# Designing a minibinder against Darcynin 2

The target is Darcynin 2, from Pseudomonadota: MNQHAFTVFVHLKAEISWLALSRPERNELTQAKIFPILQEHPNVHHTHFDAEAFCGFVSDIEMFSCDDPRQFYFFFEEFRDSELISKGYFTIVNIFPAYADGYVEYENRLKA

The starting binder is: GLEFYNEGLKMTKKEKKELKRLVKKARKAVAAANSPDGTPKDYKKRKKKRKALEAFYARVVRRN

Here is the predicted structure of the unmutated complex.
């Protein structure tokens, strides 16, 4: 069952202001400013990927999955307005929406 | 990078109970504000509940 088939890959670039923070300062920003947003949107599932070692520009990839695009949209408005983004610690470089195995689901509906 | 899920916050039993209460209120406020019938008052309440949740996390993070 593909309850969370709508998936968005968000590419982030860590800016100098983020790189200048200590680890405790980084933890406070994420845990005090981002955790509340994720708690408010329990249907948006999140997985973080470190990309800096493999990519010359993108430092982090955030994968969000949910049941429909509206759930992501409402979450993402709050995410974009968070201090992490609005104060310039990270820049959103790319946003790639997709459906997990969408073609397989399409073909299965034709067989029904 | 952005490391916010791999470090668990240690919380007391009292703090875990308070978190559940704050999250429940925040989710209710978000649902109301995001409904087709959401009003400016609903959005103000959502912001208030968000700030309470942020303050809770900030206190816990700083204590750890």
């Amino acid at each position: 069952m593909n309850q969370h088939a709508f998936t968005v890959f968000v590419h982030l670039k860590a800016e100098i202001s983020w790189l200048a923070l200590s680890r405790p300062e980084r933890n406070e920003l994420t845990q005090a400013k981002i955790f509340p947003i994720l708690q408010e949107h329990p249907n948006v599932h999140h997985t973080h990927f470190d990309a800096e070692a493999f990519c010359g520009f993108v430092s982090d990839i955030e994968m969000f999955s949910c049941d429909d695009p509206r759930q992501f949209y409402f979450f993402f408005e709050e995410f974009r307005d968070s201090e992490l983004i609005s104060k310039g610690y990270f820049t959103i470089v790319n946003i790639f929406p997709a459906y997990a195995d969408g073609y397989v689901e399409y073909e299965n509906r034709l067989k029904a | 990078g952005l490391e916010f899920y791999n470090e668990g916050l240690k919380m007391t039993k009292k703090e875990k109970k308070e978190l559940k209460r704050l999250v429940k209120k925040a989710r209710k406020a978000v649902a109301a504000a995001n409904s087709p019938d959401g009003t400016p008052k609903d959005y103000k309440k959502r912001k208030k509940k968000r700030k309470a949740l942020e303050a809770f996390y900030a206190r816990v993070v700083r204590r750890n």

All structures and effects on binding described here come from computation, not from experiment.

## F4M, L9Y and A26R

What happens when the starting binder takes F4M, L9Y and A26R? Predicted binding falls sharply. In the starting design, binder F4 rests against target T30, I34, L38 and H46, while L9 meets target Q31 and A26 meets target E40. The mutant cannot be placed reliably on the target, so the responsible replacement is unknown.

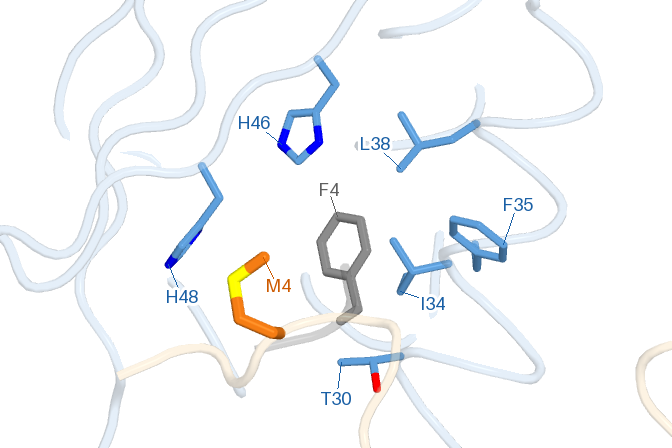
F4M is shown near target I34, L38 and H46, with the old side chain gray, the new one orange and target residues blue. The close-ups each come from a single predicted structure, whose polar contacts are dashed; the description keeps to bonds found in a majority of the models.

## L2K, L9I and A26D

How does the starting design respond to L2K, L9I and A26D? The combination is predicted to diminish binding greatly, leaving no dependable binding arrangement. Binder L2 normally nestles among target W18, T30, L84 and F90, a largely oily site that probably resents lysine's charge. Aspartate at binder position 26 might also repel target E40.

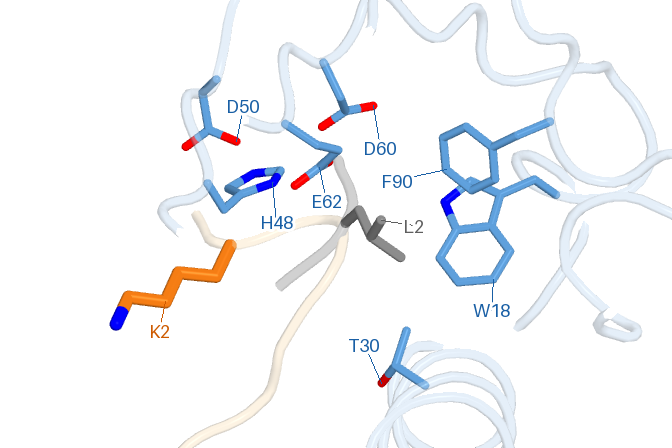
L2K is overlaid on the earlier pose beside target W18, D60 and F90.

## E7W, V23N and R27F

Do E7W, V23N and R27F help? They are predicted to diminish binding severely, and the starting design remains the current lead. There, binder E7 forms a salt bridge with target R23, while binder V23 touches target Q39 and R27 hydrogen-bonds to it. Tryptophan cannot supply that salt bridge, but with the mutant's placement uncertain, the cause stays open.

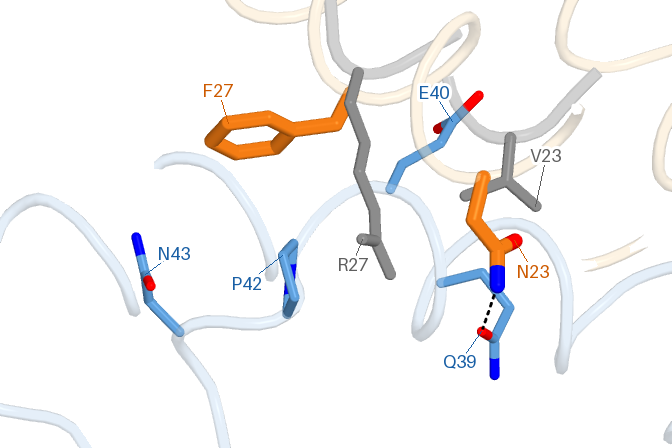
R27F and V23N appear with target Q39, E40 and P42.

## E3N, F4L and R46H

What about E3N, F4L and R46H? Together they are predicted to boost binding, and this mutant becomes the current lead. Binder position 3 exchanges a salt bridge with target R23 for a backbone hydrogen bond to target T30. Binder L4 keeps phenylalanine's partners, and neighboring Y5 gains hydrogen bonds to target H46. On the second helix, the binder's own H46 hydrogen-bonds to target E78 in place of a salt bridge. A better-seated loop may explain the gain, though no replacement is tested alone.

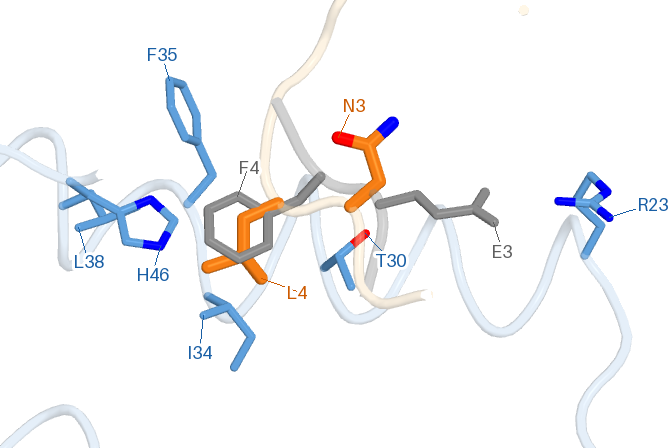
F4L and E3N are shown with target R23, T30, I34 and H46.

## N6M, R27V and V61A

Where do N6M, R27V and V61A take the current lead? Predicted binding rises, so all three are carried forward in a new lead. Binder N6 touched target Q31 and F35, whereas methionine lies across F35, L38 and Q39, plausibly a better match for this partly hydrophobic surface. Binder V27 gives up a hydrogen bond to the target Q39 backbone but still meets E40 and P42, and binder A61 retains target E28 and Q31.

The loop adjusts too. Binder L4 leaves target T30 and L38, gaining E62 and a backbone hydrogen bond to target H46. Binder N3 loses its bond to target T30, and L9 reaches target F35.

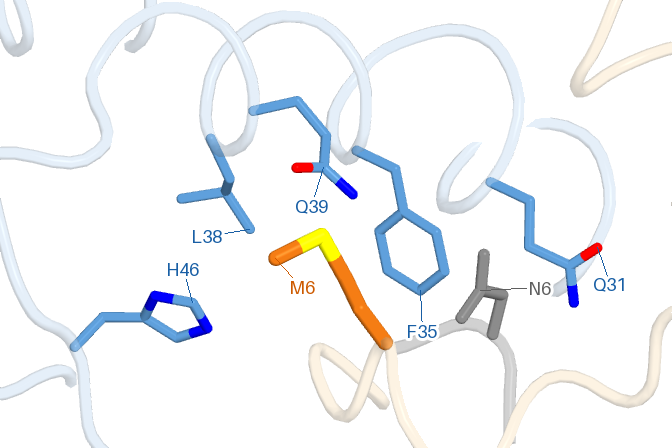
N6M appears beside target Q31, F35, L38 and Q39.

## L4I, M6N and V23A

How do L4I, M6N and V23A compare? This mutant is predicted to diminish binding. Back as asparagine, binder position 6 keeps only target F35, which supports a role for methionine's longer, nonpolar reach. Binder I4 also loses target I34 and the backbone bond to target H46, while A23 still touches target Q39.

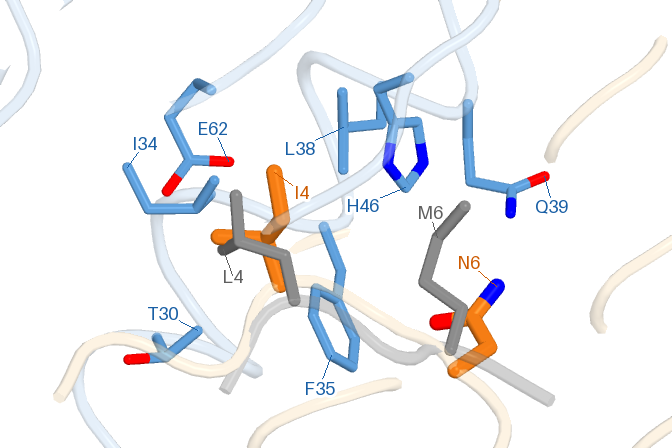
L4I and M6N are drawn with target I34, F35, L38 and H46.

## A26R, R50K and R62K

Can the current lead accommodate A26R, R50K and R62K? Modelled binding drops steeply, and no trustworthy complex emerges. In the lead, binder R50 lies against target I37 and forms salt bridges with E40 and E78, while binder R62 pairs with target E28. Lysine keeps the charge but may not span two acids as arginine's broad tip does. Arginine at binder position 26 could also crowd the site.

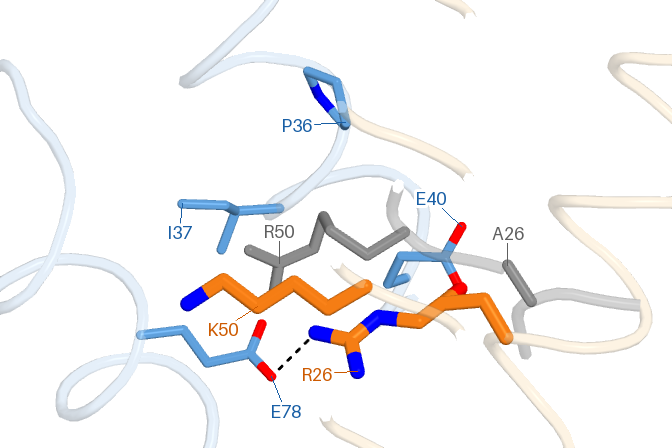
R50K and A26R are shown near target I37, E40 and E78.

## V30I, L53I and E54K

What follows from V30I, L53I and E54K? A large loss of binding is predicted, without a credible docked structure. In the lead, binder V30 touches target E40, L53 and E54 rest on target P36, and E54 pairs with target K33. Reversing that charge probably turns attraction into repulsion, although the isoleucines may contribute.

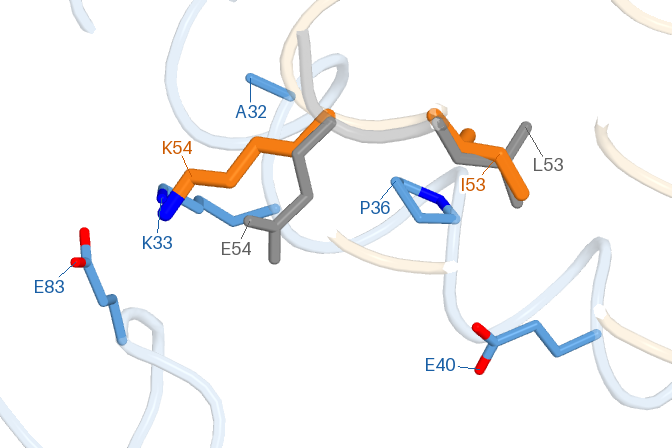
E54K and L53I are superimposed on the earlier pose near target K33 and P36.

## L4I, V30A and A61V

How does the binder fare with L4I, V30A and A61V? They are predicted to diminish binding substantially. Binder I4 touches target I34 and F35 but loses E62 and the backbone bond to target H46. Both mutants carrying I4 lack that bond, so branching near the backbone may unsettle the loop. Binder A30 only grazes target E40, while V61 has the same partners as alanine.

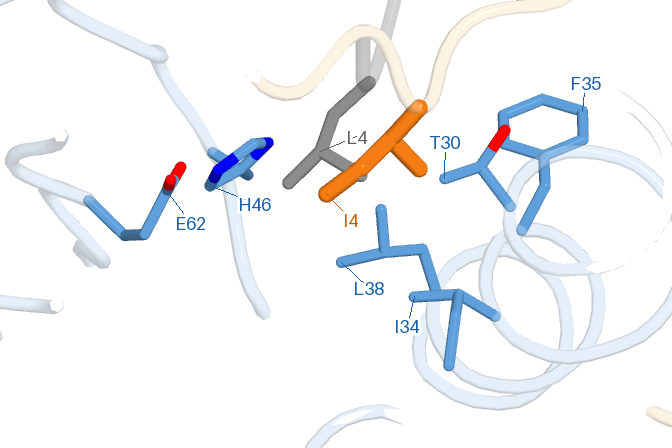
L4I is drawn with target I34, F35, H46 and E62.

## L9Y, Y57F and A58S

Is anything gained with L9Y, Y57F and A58S? On balance, predicted binding declines. Binder F57 preserves the packing on target Q31, F35, P36 and Q39, but without a hydroxyl it cannot hydrogen-bond to Q39. Binder M6 also loses target L38. These losses apparently outweigh binder Y9 reaching target N27 and S58 hydrogen-bonding to target E28.

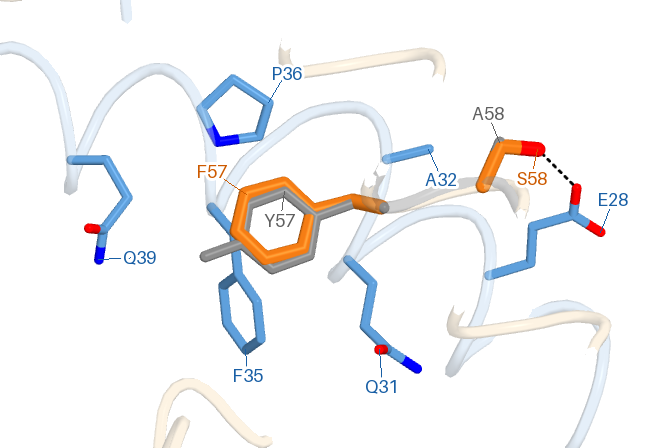
Y57F and A58S appear with target E28, F35, P36 and Q39.

## L9F, V27I and R50N

What do L9F, V27I and R50N do? They are predicted to diminish binding drastically, and the binder's position becomes uncertain. Binder positions 9 and 27 stay hydrophobic but grow, which could disturb their fit at target F35 and P42, respectively. The likelier problem is binder N50, which is short and neutral and cannot form arginine's salt bridges with target E40 and E78.

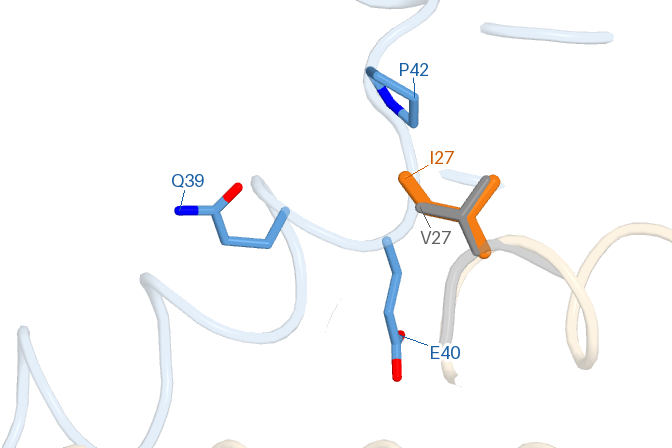
V27I is overlaid on the earlier pose beside target Q39, E40 and P42.

## A26L, R50Q and A58S

Does the picture change with A26L, R50Q and A58S? Computed binding is far below that of the current lead, again with no reliable placement. Glutamine at binder position 50 is longer than asparagine but still offers no charge to target E40 and E78. Leucine also adds bulk where binder A26 just brushes target E40, so either could be responsible.

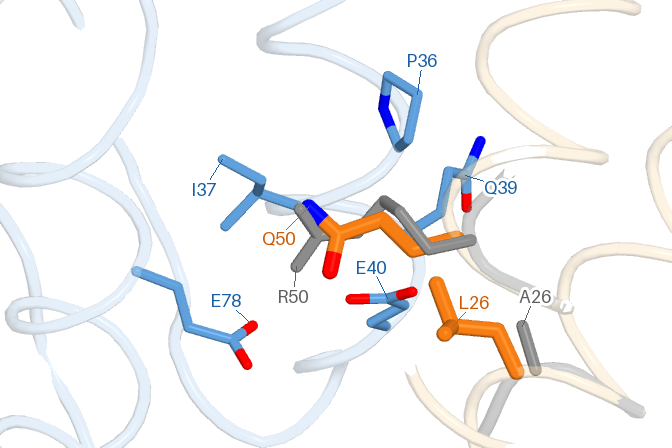
R50Q and A26L are laid over the earlier pose near target I37, E40 and E78.

## L19F, V30T and H46R

Which way do L19F, V30T and H46R move the design? They are predicted to diminish binding. Binder F19 makes fuller contact with target Q39, T30 keeps target E40, and R46 forms salt bridges with target E40 and E78. However, binder L4 loses target I34 and R50 loses target I37. The contacts give no clear explanation, but extra salt bridges evidently do not guarantee a predicted gain.

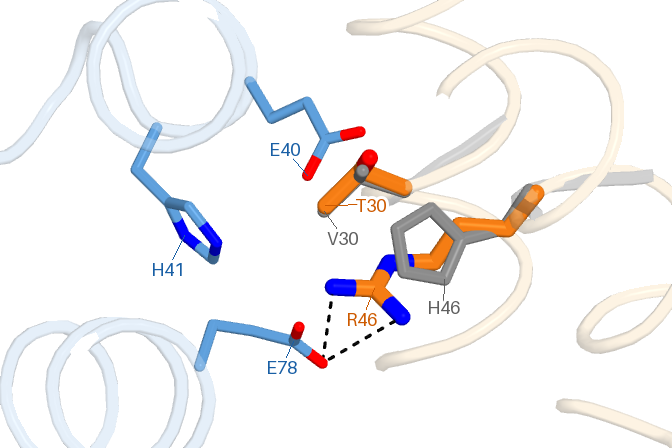
H46R and V30T are shown with target E40, H41 and E78.

## L2V, M6H and E54I

What is the effect of L2V, M6H and E54I? Predicted binding suffers badly. Binder V2 keeps the backbone bonds to target H48 and D60 but falls short of L84. Binder H6 touches target Q31 and F35 while missing L38 and Q39, and binder I54 cannot pair with target K33. Binder L4 also loses its bond to target H46, suggesting a loosened loop.

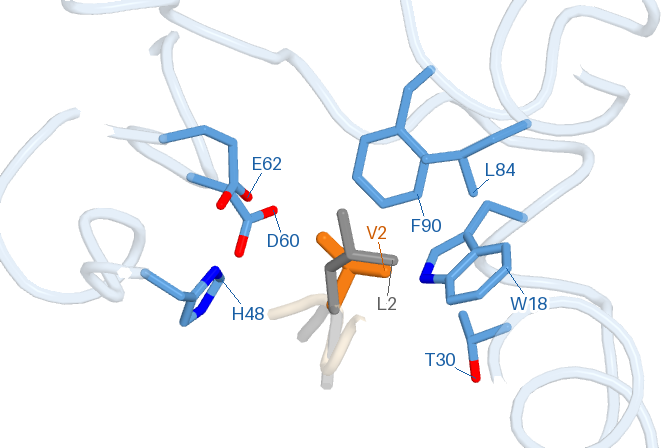
L2V appears among target W18, H48, D60, L84 and F90.

## L19N, A58L and R62F

How are L19N, A58L and R62F received? The set is predicted to diminish binding markedly. Binder L58 now presses on target E28 and A32, which alanine only skimmed, but N19 and F62 find no lasting partner. The salt bridge from binder R62 to target E28 is gone, and distant binder M6 slips off target L38 and Q39. Added bulk may be shifting the whole binder.

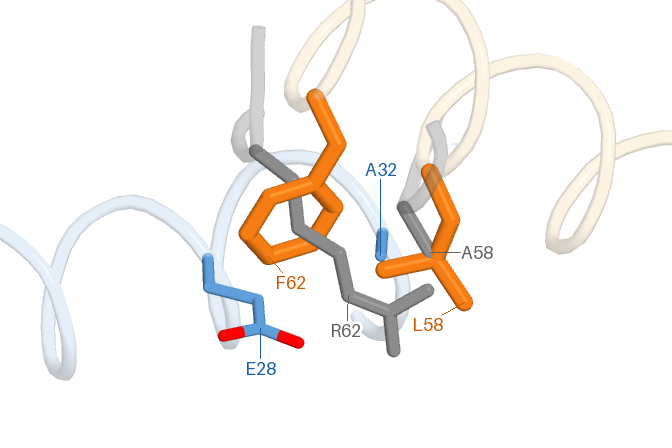
A58L and R62F are drawn beside target E28 and A32.

## L4K, Y57L and A58L

What comes of L4K, Y57L and A58L? The expected result is much weaker binding. Binder K4 hydrogen-bonds to target H48 but abandons I34, E62 and the backbone bond to target H46. Binder L57 retains target F35 and P36 yet loses Q31 and Q39, probably for want of tyrosine's length and hydroxyl. Binder L58 again meets target E28 and A32, and M6 again loses target L38 and Q39.

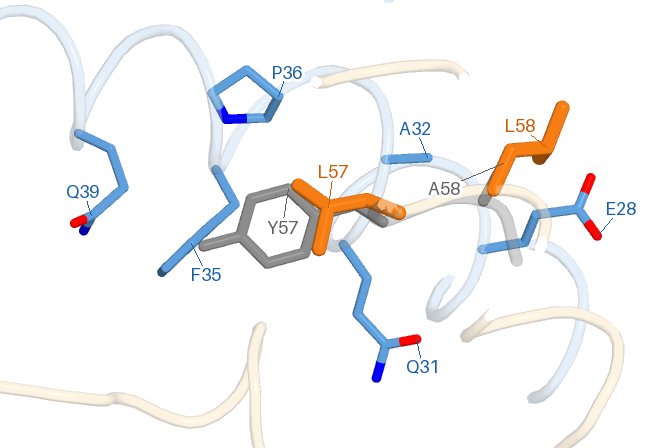
Y57L and A58L are shown with target E28, A32, F35 and Q39.

## L9T, V30I and L53E

Do L9T, V30I and L53E suit this surface? Binding is predicted to fall heavily, and no convincing complex forms. Threonine shortens the binder side chain that covers target Q31 and F35. Glutamate at binder position 53 puts a charge where leucine covers target P36, possibly close enough to repel E40. The contribution of V30I is unresolved.

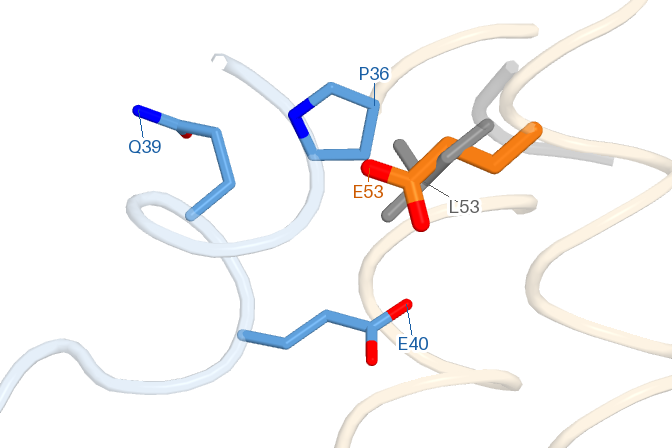
L53E appears near target P36, Q39 and E40.

## Y5F, N34Q and R50Q

How does the current lead handle Y5F, N34Q and R50Q? They are predicted to diminish binding sharply, leaving the binder's placement in doubt. In the lead, binder Y5 hardly reaches target F35, and N34 rests on target F74. Those two replacements are chemically mild, so suspicion falls on losing binder R50 and its salt bridges to target E40 and E78.

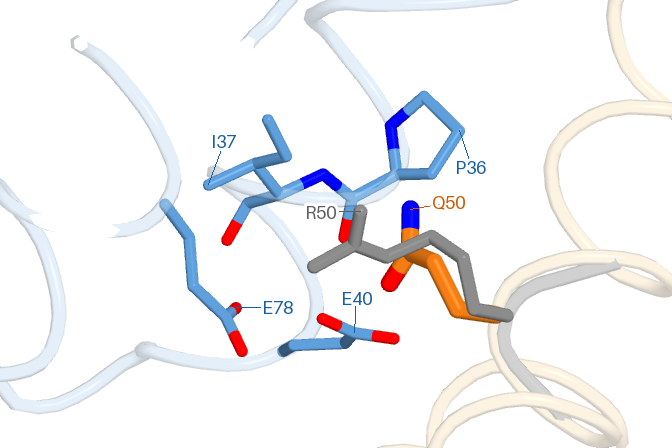
R50Q is superimposed on the earlier pose with target I37, E40 and E78.

## L2F, E54Q and Y57A

What results from L2F, E54Q and Y57A? Modelled binding is greatly reduced. Binder F2 extends to target L12, T30 and E62 but loses the backbone bonds to H48 and D60, perhaps because its ring displaces the loop. Binder Q54 forfeits the salt bridge with target K33, and A57 only brushes target Q31 and A32, giving up tyrosine's broad footprint.

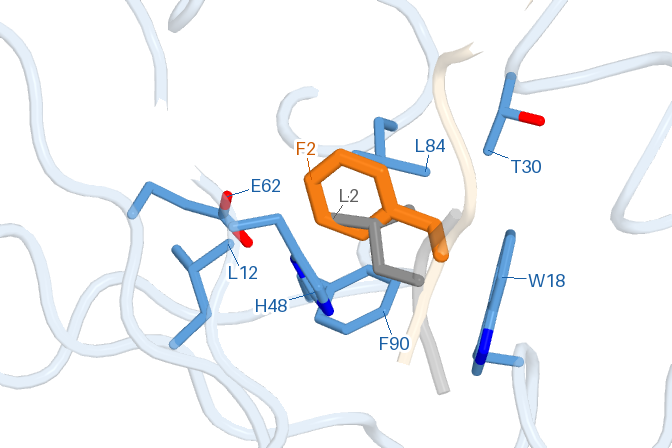
L2F is drawn among target L12, W18, H48, L84 and F90.

## The resulting design

The best design overall carries E3N, F4L, N6M, R27V, R46H and V61A. It is predicted to bind far better than the starting design, with a confidently modelled interface.

Its sequence is: GLNLYMEGLKMTKKEKKELKRLVKKAVKAVAAANSPDGTPKDYKKHKKKRKALEAFYARVARRN

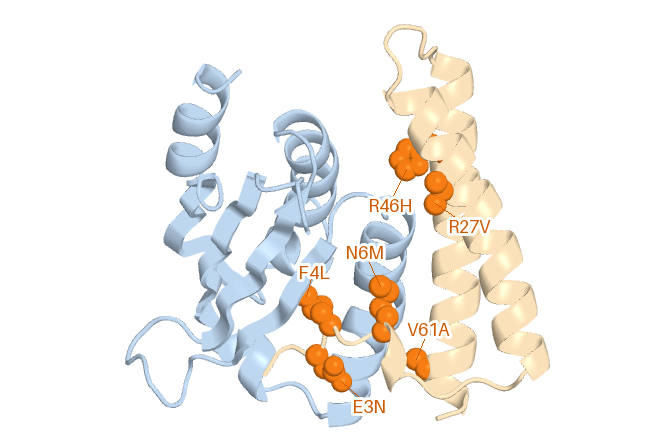
The final complex shows the target in pale blue and the binder in pale orange, with side chains that differ from the start as orange spheres.

## What Darcynin 2 wants from a binder

Because replacements always come in groups, preferences at individual positions are inferences. In the binder's opening loop, the predictions favor flexible hydrophobic side chains that leave backbone hydrogen bonds intact. L2 sits against target W18, L84 and F90 while bonding to H48 and D60. L4 touches target I34 and bonds to target H46, M6 covers target F35, L38 and Q39, and L9 meets target Q31 and F35.

On the binder's helices, the predictions favor tyrosine at 57, whose ring covers target F35 and P36 and whose hydroxyl reaches Q39, along with leucine at 53 over target P36. They also favor matched charges: binder R50 with target E40 and E78, binder E54 with target K33, and binder R62 with target E28. Histidine at binder position 46 provides a further polar link to target E78, and compact A26, V27 and V30 suit the surface around target E40.

The predictions argue against replacing binder R50, even with lysine, enlarging A26 or A58, removing the acid at 54, or putting charges at 2, 4 or 53. They give little reason to add a contact at the cost of the loop's backbone bonds or the packing of M6 and Y57.